A lysine near the start of the target chain sits right beside a phenylalanine, so a binder here meets a positive charge and a greasy ring side by side. The target is a hemerythrin-like domain-containing protein from Burkholderiales; domains of this family are typically bundles of four helices. The binder is a minibinder of 88 residues, also built from helices. Every structure and outcome below is a model's prediction, and none has been tested in the laboratory.

Target: MNLDKFKRQHHDILAHIAALRDLANAGVARNAEDIARRIVAMSSLIKLHLAVEDQALYPALQRGRDRRLADMGRQYQQEMASIAASYGAFAARWNTPRRLALHEEGFRRDANTVLRQVFERMRREDMTFYPRIVKALRWGE
Starting design: VNFKKFFKKIAKLIAGDENEDELEKRVEKILDRAEKAPEKTQKRIAKSLDKLVDAAEKAGDVNAEDLVDSVELLVDVIIEDDDDDDDD

Backbone model:
């Protein structure tokens, strides 16, 4: 199994985070429409990414012979559900340009917390979890 | 397994995209590969596709290329997993 497509989805999510940070730094109220659009686009991509992981990747790990990898997969799956719920609440709160323009400091606080959680999760999967999957299941060999 | 219902649902979700025709051809190829898999694998693919498509319908405003990429990834992962789960 080639994890490059999972990593590509991570790259796209991280690119959205970088763009949101750039827009917020340039001015939340001034860029409120662009920020809201990116929040919605990122929400859809996260939901699709998690659905593939939940329906294909994690079940494959649970069916495999490596019990430690299966346990790690279950833990990652639980943690990701929490992160996805946090992003969902964030997206529902900040998907309106008017609210962004009126509550810039609240947005910056929420964004710093939630986007960091998403960023750190994607990095951990790329740097730790996926390499261990490749090694254990011989997907790279 | 009847993958035609999944094609129709995915085609409806990507309708209106700038590259709609190209994406529909990709979906056809993906589902053709799914139809060639063993029946057990086809049933796993169908169950997983049902949930992926449901998630996309509930999300509403999904990017068509992202959806087709996700469909391809899901099918590829399941086919490869069942190839490793060979005998018993």

The lysine and phenylalanine are the target's K5 and F6. Nearby lie the aliphatic side chains of L48 and V52, the polar S44 and Q55, and a second basic residue, R63. The starting design is the first running best. Each variant is compared with the running best of its moment and replaces it only if predicted to be better.

## Trial 1: D88→N

Q: D88 is the last residue of the binder, in a loop, with no steady contact to the target. The substitution removes its negative charge. Is the D88→N variant predicted to be a stronger or weaker binder than the running best?

A: Neither, about on par with it. N88 finds no steady contact either, and a residue that touches nothing probably has little to offer or to lose. The starting design remains the running best.

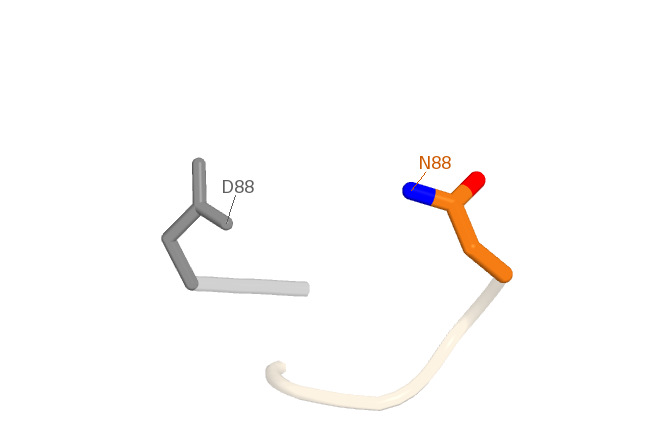
D88→N, with the old binder laid onto the new pose: old side chain gray, new one orange, and no target residue close enough to be drawn in blue. Here and below, any dashes link polar atoms that lie close in one sampled model; the description keeps to bonds found in a majority of the models.

## Trial 2: D84→I

Q: D84 sits near the end of the binder's helix 4, again without a steady target contact. Isoleucine swaps its charge for a greasy, branched side chain. Relative to the running best, is the D84→I variant predicted to be a tighter or a looser binder of the target?

A: Neither; the predicted affinity matches the reference. I84 gains no steady contact, so its greasy surface probably has nothing to work on. The starting design stays in place.

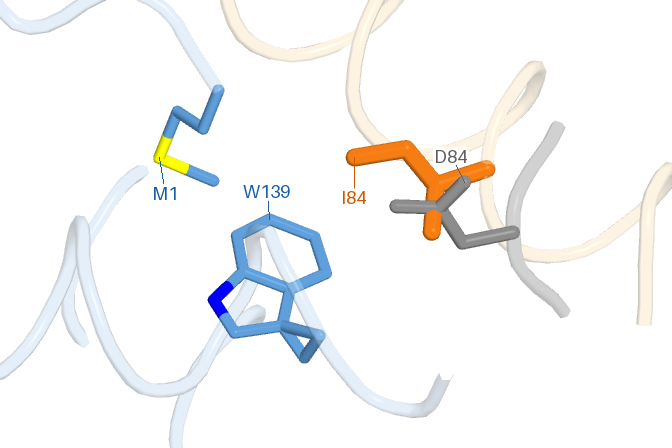
D84→I, shown with the target's M1 and W139.

## Trial 3: E72→M

Q: E72, in helix 4, forms a salt bridge with the target's K5. Methionine is similar in length but uncharged. Is the E72→M variant expected to keep, gain or lose binding to the target?

A: It is likely to lose binding. M72 has no steady contact with the target. The likely reason is charge: methionine cannot pair with a lysine as glutamate does. The variant is dropped.

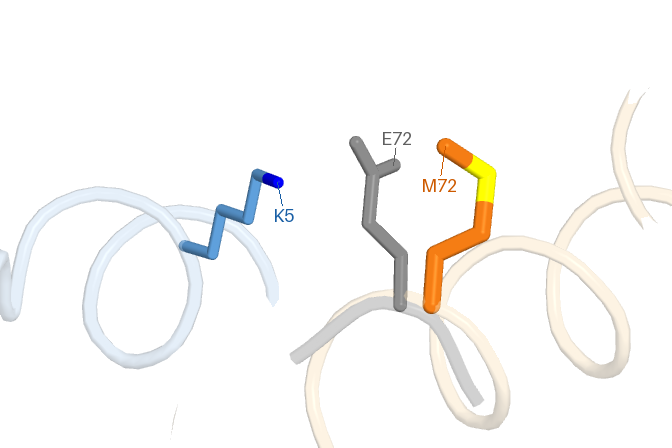
E72→M, shown with the target's K5.

## Trial 4: V62→Y/D81→N

Q: V62, in the loop before helix 4, rests on the target's L48. D81, in helix 4, lies against A60 and forms a salt bridge with R63. Two substitutions arrive together: tyrosine at 62 and asparagine at 81. Is the V62→Y/D81→N variant predicted to be an improvement on the running best?

A: No, a step backward. Y62 merely grazes S44, while N81 still lies against A60 but has no salt bridge. Elsewhere, the binder's E80 no longer rests on M1, and D85 loses its own salt bridge with R63. Weaker charge pairing around R63 may contribute, but the pair cannot be split into separate shares. The starting design is kept.

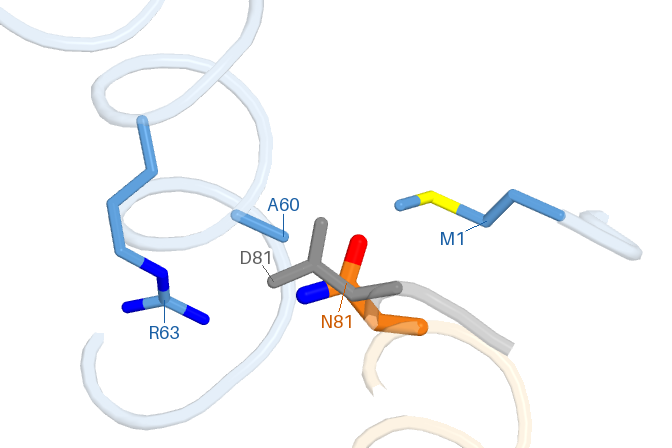
D81→N, shown with the target's M1, A60 and R63.

## Trial 5: S48→A

Q: S48, in helix 3, rests on the target's Q55, and its side chain hydrogen-bonds to the Q55 backbone. Alanine keeps the small size but cannot make that bond. Is complex formation with the target predicted to be favoured or disfavoured by S48→A?

A: Favoured. A48 still rests on Q55, the hydrogen bond is gone, and E80 loses its contact with M1. The contacts alone show no gain that explains this. One possibility is that the bond did not repay the cost of stripping water from a polar serine. This variant becomes the running best, so A48 is carried forward.

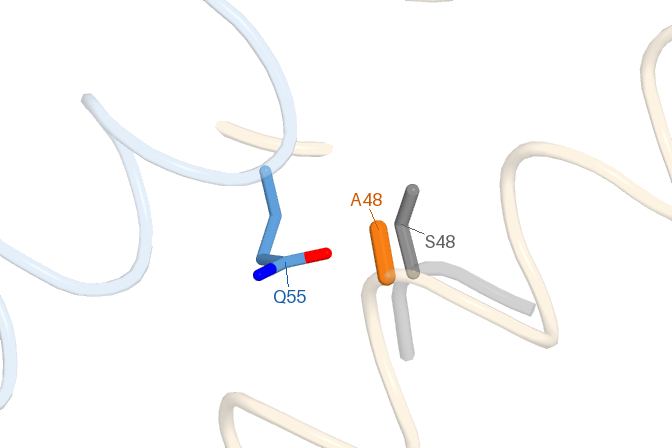
S48→A, shown with the target's Q55.

## Trial 6: L52→R

Q: L52, in helix 3, nestles against the target's L48 and V52. Arginine is longer and positively charged. Is the L52→R variant predicted to be a stronger or weaker binder than the running best?

A: Weaker, by a large margin. The model does not settle on a trustworthy placement, so R52's contacts cannot be read. A charged side chain is probably a poor match for two aliphatic neighbours. The design with A48 stands.

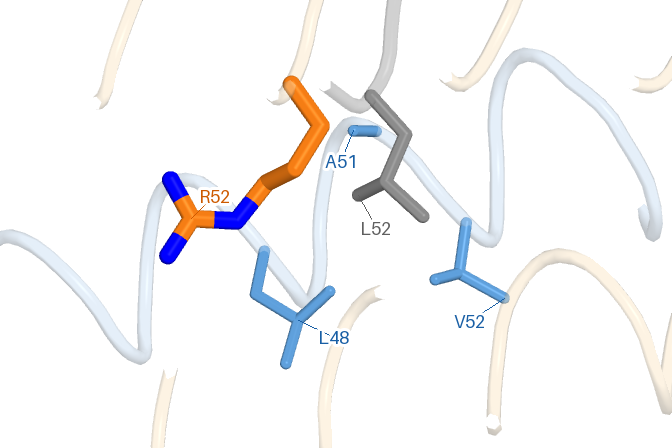
L52→R, shown with the target's L48, A51 and V52.

## Trial 7: E22→A/D88→N

Q: E22, in helix 2, and D88, at the chain's end, both lack steady target contacts. Each loses a negative charge here. Relative to the running best, is the E22→A/D88→N variant predicted to be a tighter or a looser binder of the target?

A: Neither; the predicted affinity matches the reference. A22 touches nothing steadily and N88 just brushes R65, while the binder's L67 loses its contact with L48. Both sites probably lie too far from the main contacts to matter much. Neither substitution is carried forward.

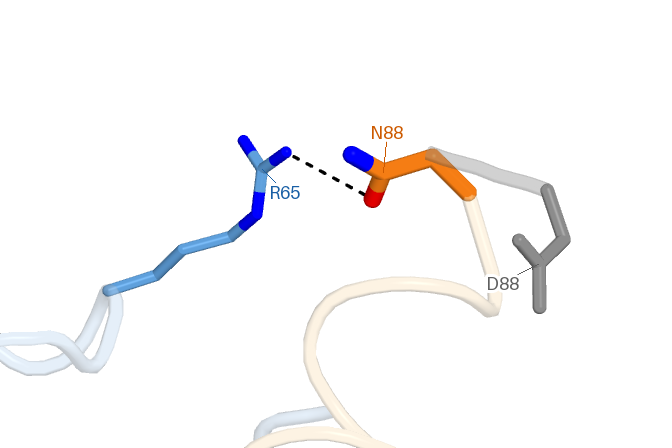
D88→N, with the old binder laid onto the new pose, shown with the target's R65.

## Trial 8: A56→F

Q: A56, in helix 3, makes only slight contact with the target's L48. Phenylalanine puts a large aromatic ring there. Is the A56→F variant expected to keep, gain or lose binding to the target?

A: It is likely to lose binding, even though the new ring touches more. F56 lies against S44, K47 and L48, and the binder's S70 now reaches L48, but L67 lets go of it. The ring may simply be too bulky for this spot. A56 stays.

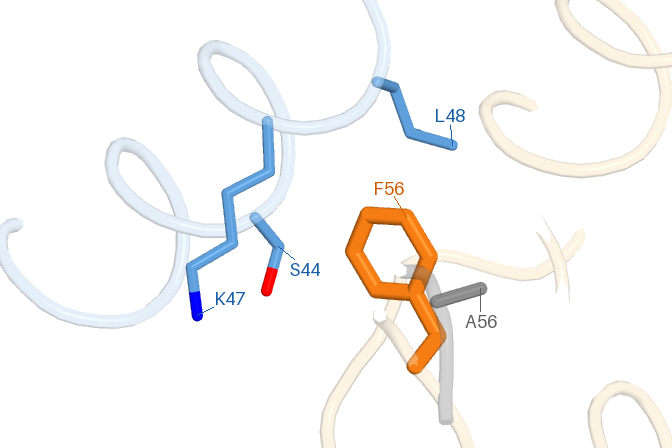
A56→F, shown with the target's S44, K47 and L48.

## Trial 9: L74→A/E80→L

Q: L74, in helix 4, rests on the target's V52. E80, further along the same helix, has light contact with M1 and N2. The first side chain shrinks; the second turns from acidic to greasy. Is the L74→A/E80→L variant predicted to be an improvement on the running best?

A: No, a step backward. A74 only skims V52 and A56, whereas L80 does settle against M1. The binder's L52 gains A51, but L73 loses V52 and V77 loses F6. Less greasy surface at position 74 is a plausible cause, though the paired change leaves this open. The running best is unchanged.

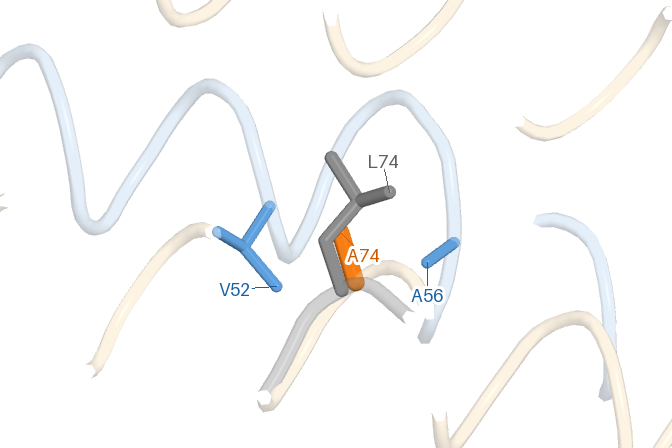
L74→A, shown with the target's V52 and A56.

## Trial 10: E72→Y/L73→F

Q: These neighbours in helix 4 meet the distinctive corner of the site. E72 lies against the target's K5 and forms a salt bridge with it; L73 touches K5, F6 and V52. Both become aromatic. Is complex formation with the target predicted to be favoured or disfavoured by E72→Y/L73→F?

A: Disfavoured, strongly. Y72 has only faint contact with K5. F73 reaches M1, L3, F6 and V52, and the binder's D69 gains a salt bridge with R8, but L67 loses L48 and V77 loses F6. Losing the acid opposite K5 probably hurts; whether F73 also does cannot be told. Both original residues remain.

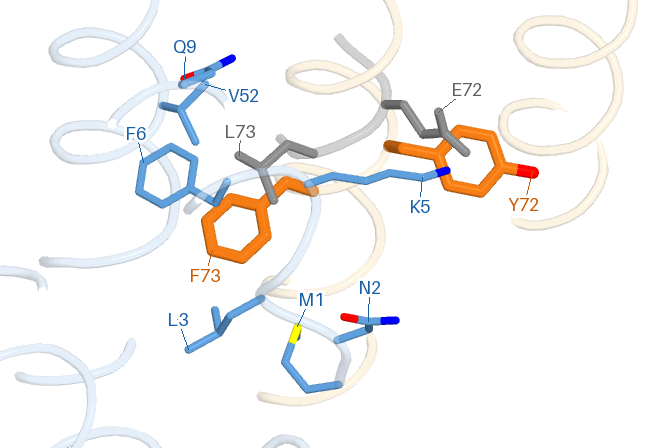
L73→F and E72→Y, shown with the target's M1, L3, K5, F6 and V52 among the residues drawn.

## Trial 11: E72→R/D81→E

Q: E72 pairs with the target's K5, and D81 pairs with R63 while lying against A60. One substitution reverses a charge; the other keeps the charge and lengthens the side chain. Is the E72→R/D81→E variant predicted to be a stronger or weaker binder than the running best?

A: Weaker. E81 keeps both of the old contacts, while R72 places a positive charge near K5, where repulsion is likely. The binder's R44 and D82 also lose their contacts with R63. Suspicion falls on R72, but this variant does not isolate it. It is set aside.

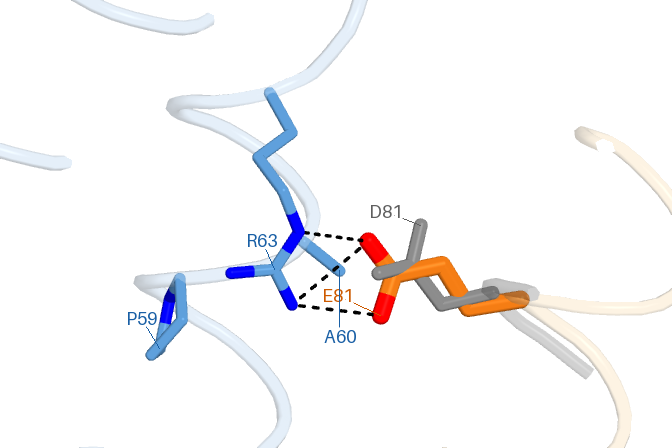
D81→E, shown with the target's P59, A60 and R63.

## Trial 12: S70→F/D76→Q

Q: In helix 4, S70 hydrogen-bonds to the target's Q9, and D76 forms a salt bridge with K5. Phenylalanine brings bulk to the first position; glutamine removes the charge from the second. Relative to the running best, is the S70→F/D76→Q variant predicted to be a tighter or a looser binder of the target?

A: Looser. F70 touches Q9, L45, L48, H49 and V52, yet Q76 has no steady contact, and the binder's D66 and L67 lose L45 and L48 respectively. The large ring may be displacing its neighbours, and a charge pair with K5 is gone; the two effects cannot be separated. The design with A48 is retained.

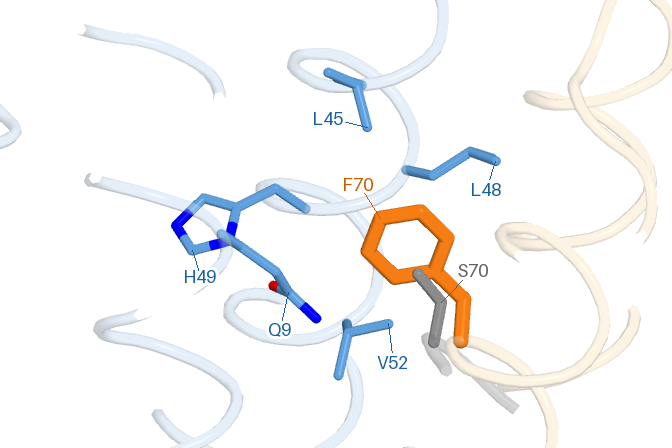
S70→F, shown with the target's Q9, L45, L48, H49 and V52.

## Trial 13: R44→D/S70→W

Q: R44, in helix 3, lies against the target's R63 despite their like charges. S70, in helix 4, hydrogen-bonds to Q9. The first substitution reverses a charge; the second installs the largest natural side chain. Is the R44→D/S70→W variant expected to keep, gain or lose binding to the target?

A: It is likely to lose binding, and by a lot. The model gives no reliable placement, so there are no new contacts to interpret. Aspartate near R63 should be attractive on charge alone, so tryptophan's bulk is a possible culprit, but nothing here proves it. Neither change is kept.

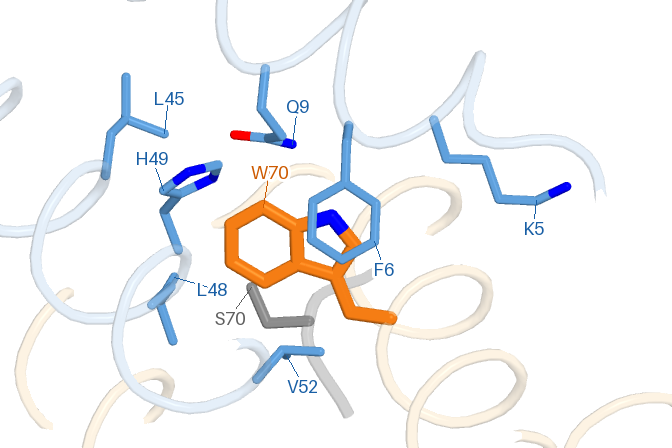
S70→W, shown with the target's K5, F6, Q9, L48 and V52 among the residues drawn.

## Trial 14: A56→K/E72→V

Q: A56, in helix 3, grazes the target's L48; E72, in helix 4, holds K5 through a salt bridge. Lysine adds length and charge at 56, and valine removes the acid at 72. Is the A56→K/E72→V variant predicted to be an improvement on the running best?

A: No, a large step backward. Again the binder's placement is too uncertain for contacts to be read. Valine cannot pair with K5, which probably contributes, but the lysine's share is unknown. The running best holds.

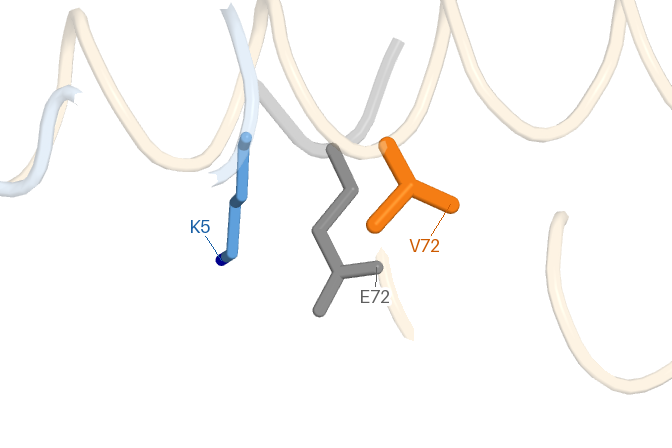
E72→V, shown with the target's K5.

## Trial 15: A59→Y

Q: A59, in helix 3, rests on the target's S44. Tyrosine adds an aromatic ring and a hydroxyl group. Is complex formation with the target predicted to be favoured or disfavoured by A59→Y?

A: Disfavoured. Y59 lies against K47 and hydrogen-bonds to it, but the contact with S44 is gone and the binder's L67 loses L48. Tyrosine's size may cost more than its new bond returns. A59 remains.

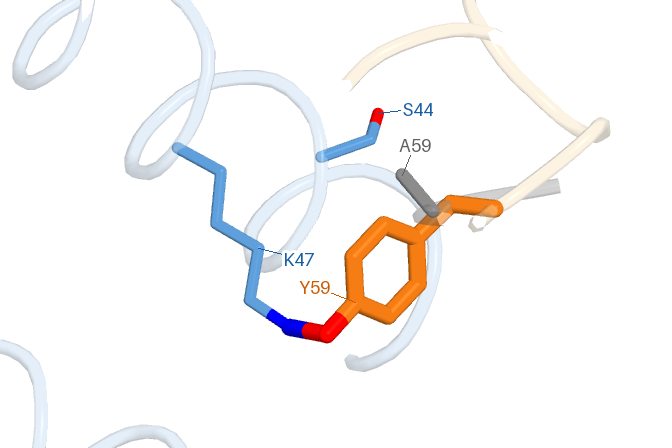
A59→Y, shown with the target's S44 and K47.

## Trial 16: V62→Y/E72→A

Q: V62, in the loop before helix 4, lightly touches the target's S44 and L48. E72 forms its salt bridge with K5. Tyrosine enlarges the first; alanine cuts the second short. Is the V62→Y/E72→A variant predicted to be a stronger or weaker binder than the running best?

A: Weaker, by a large margin. Y62 has the same light contacts as V62, while A72 scarcely meets K5 and has no charge to offer it. The missing salt bridge is the likelier reason, though the two changes were not separated. The variant is discarded.

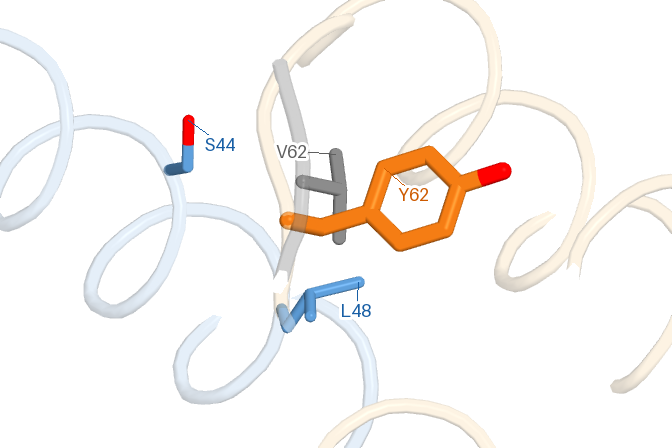
V62→Y, shown with the target's S44 and L48.

## Trial 17: A48→Y/D82→Y

Q: A48, the alanine carried forward in helix 3, rests on the target's Q55. D82, in helix 4, forms a salt bridge with R63. Both become tyrosine. Relative to the running best, is the A48→Y/D82→Y variant predicted to be a tighter or a looser binder of the target?

A: Looser, and markedly so. Y48 still rests on Q55, but Y82 has no steady contact. Losing the charge pair with R63 probably matters, while the effect of bulk at 48 stays unresolved. A48 and D82 are kept.

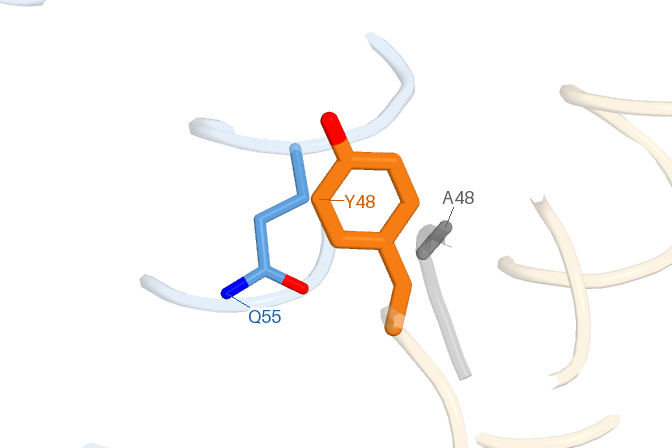
A48→Y, shown with the target's Q55.

## Trial 18: A59→I/D81→A

Q: A59, in helix 3, rests on the target's S44. D81, in helix 4, lies against A60 and pairs with R63. Isoleucine adds greasy bulk at 59; alanine removes the charge at 81. Is the A59→I/D81→A variant expected to keep, gain or lose binding to the target?

A: It is likely to gain binding. I59 touches S44, K47 and L48, and A81 rests on W139. The backbone of the binder's N63 now hydrogen-bonds to S44, and D84 hydrogen-bonds to W139. In exchange, the salt bridge from 81 to R63 and the bond from S70 to Q9 are gone. Extra greasy contact at L48 may help, but the credit belongs to the pair. Both substitutions are carried forward.

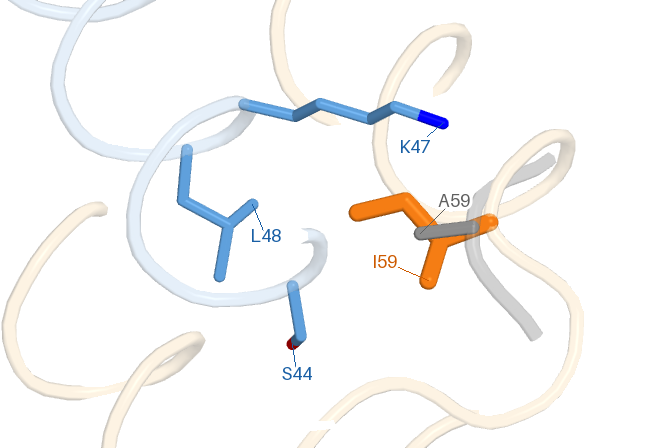
A59→I, shown with the target's S44, K47 and L48.

## The final design

The overall best is this last variant, which carries S48→A, A59→I and D81→A. It is predicted to be far better than the starting design, and the model places its interface with confidence.

Final design: VNFKKFFKKIAKLIAGDENEDELEKRVEKILDRAEKAPEKTQKRIAKALDKLVDAAEKIGDVNAEDLVDSVELLVDVIIEADDDDDDD

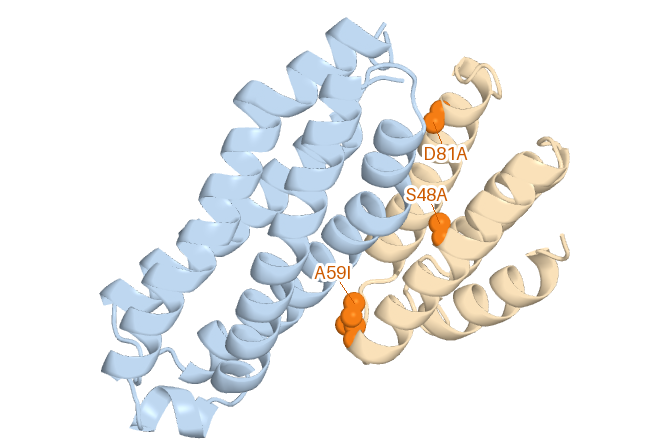
The whole final complex, with the target pale blue, the binder pale orange, and the side chains that differ from the start as orange spheres.

## What this target wants from a binder

The predictions favor an acid at position 72, facing the target's K5. Methionine there is weaker on its own, and tyrosine, arginine, valine and alanine all appear in weaker pairs. An acid at 82, facing R63, also looks worth keeping, though it was changed only alongside A48. The acid at 81 seems dispensable: the best design does without it.

Between these charges, the interface wants aliphatic side chains. L52 meets L48 and V52, and arginine there is strongly disfavoured. L73 and L74 cover F6 and V52; the changes tried there fared worse, but only in pairs. V62 is similar, with tyrosine tested only in weaker pairs.

Size needs care in helix 3. Small alanine suits position 48, against Q55, and position 56, where phenylalanine is weaker. Position 59 appears to accept isoleucine, though tested with D81→A, but not tyrosine. At 70, large aromatics appear only in weaker pairs, so serine is the safer choice, even without its bond to Q9.

Avoid trading the acid at 72 for anything uncharged or basic, putting charge among the leucines, or judging a bulky ring by how much it touches. Changes at 22, 84 and 88 made little predicted difference, though 84 was tested before D84 gained its bond to W139.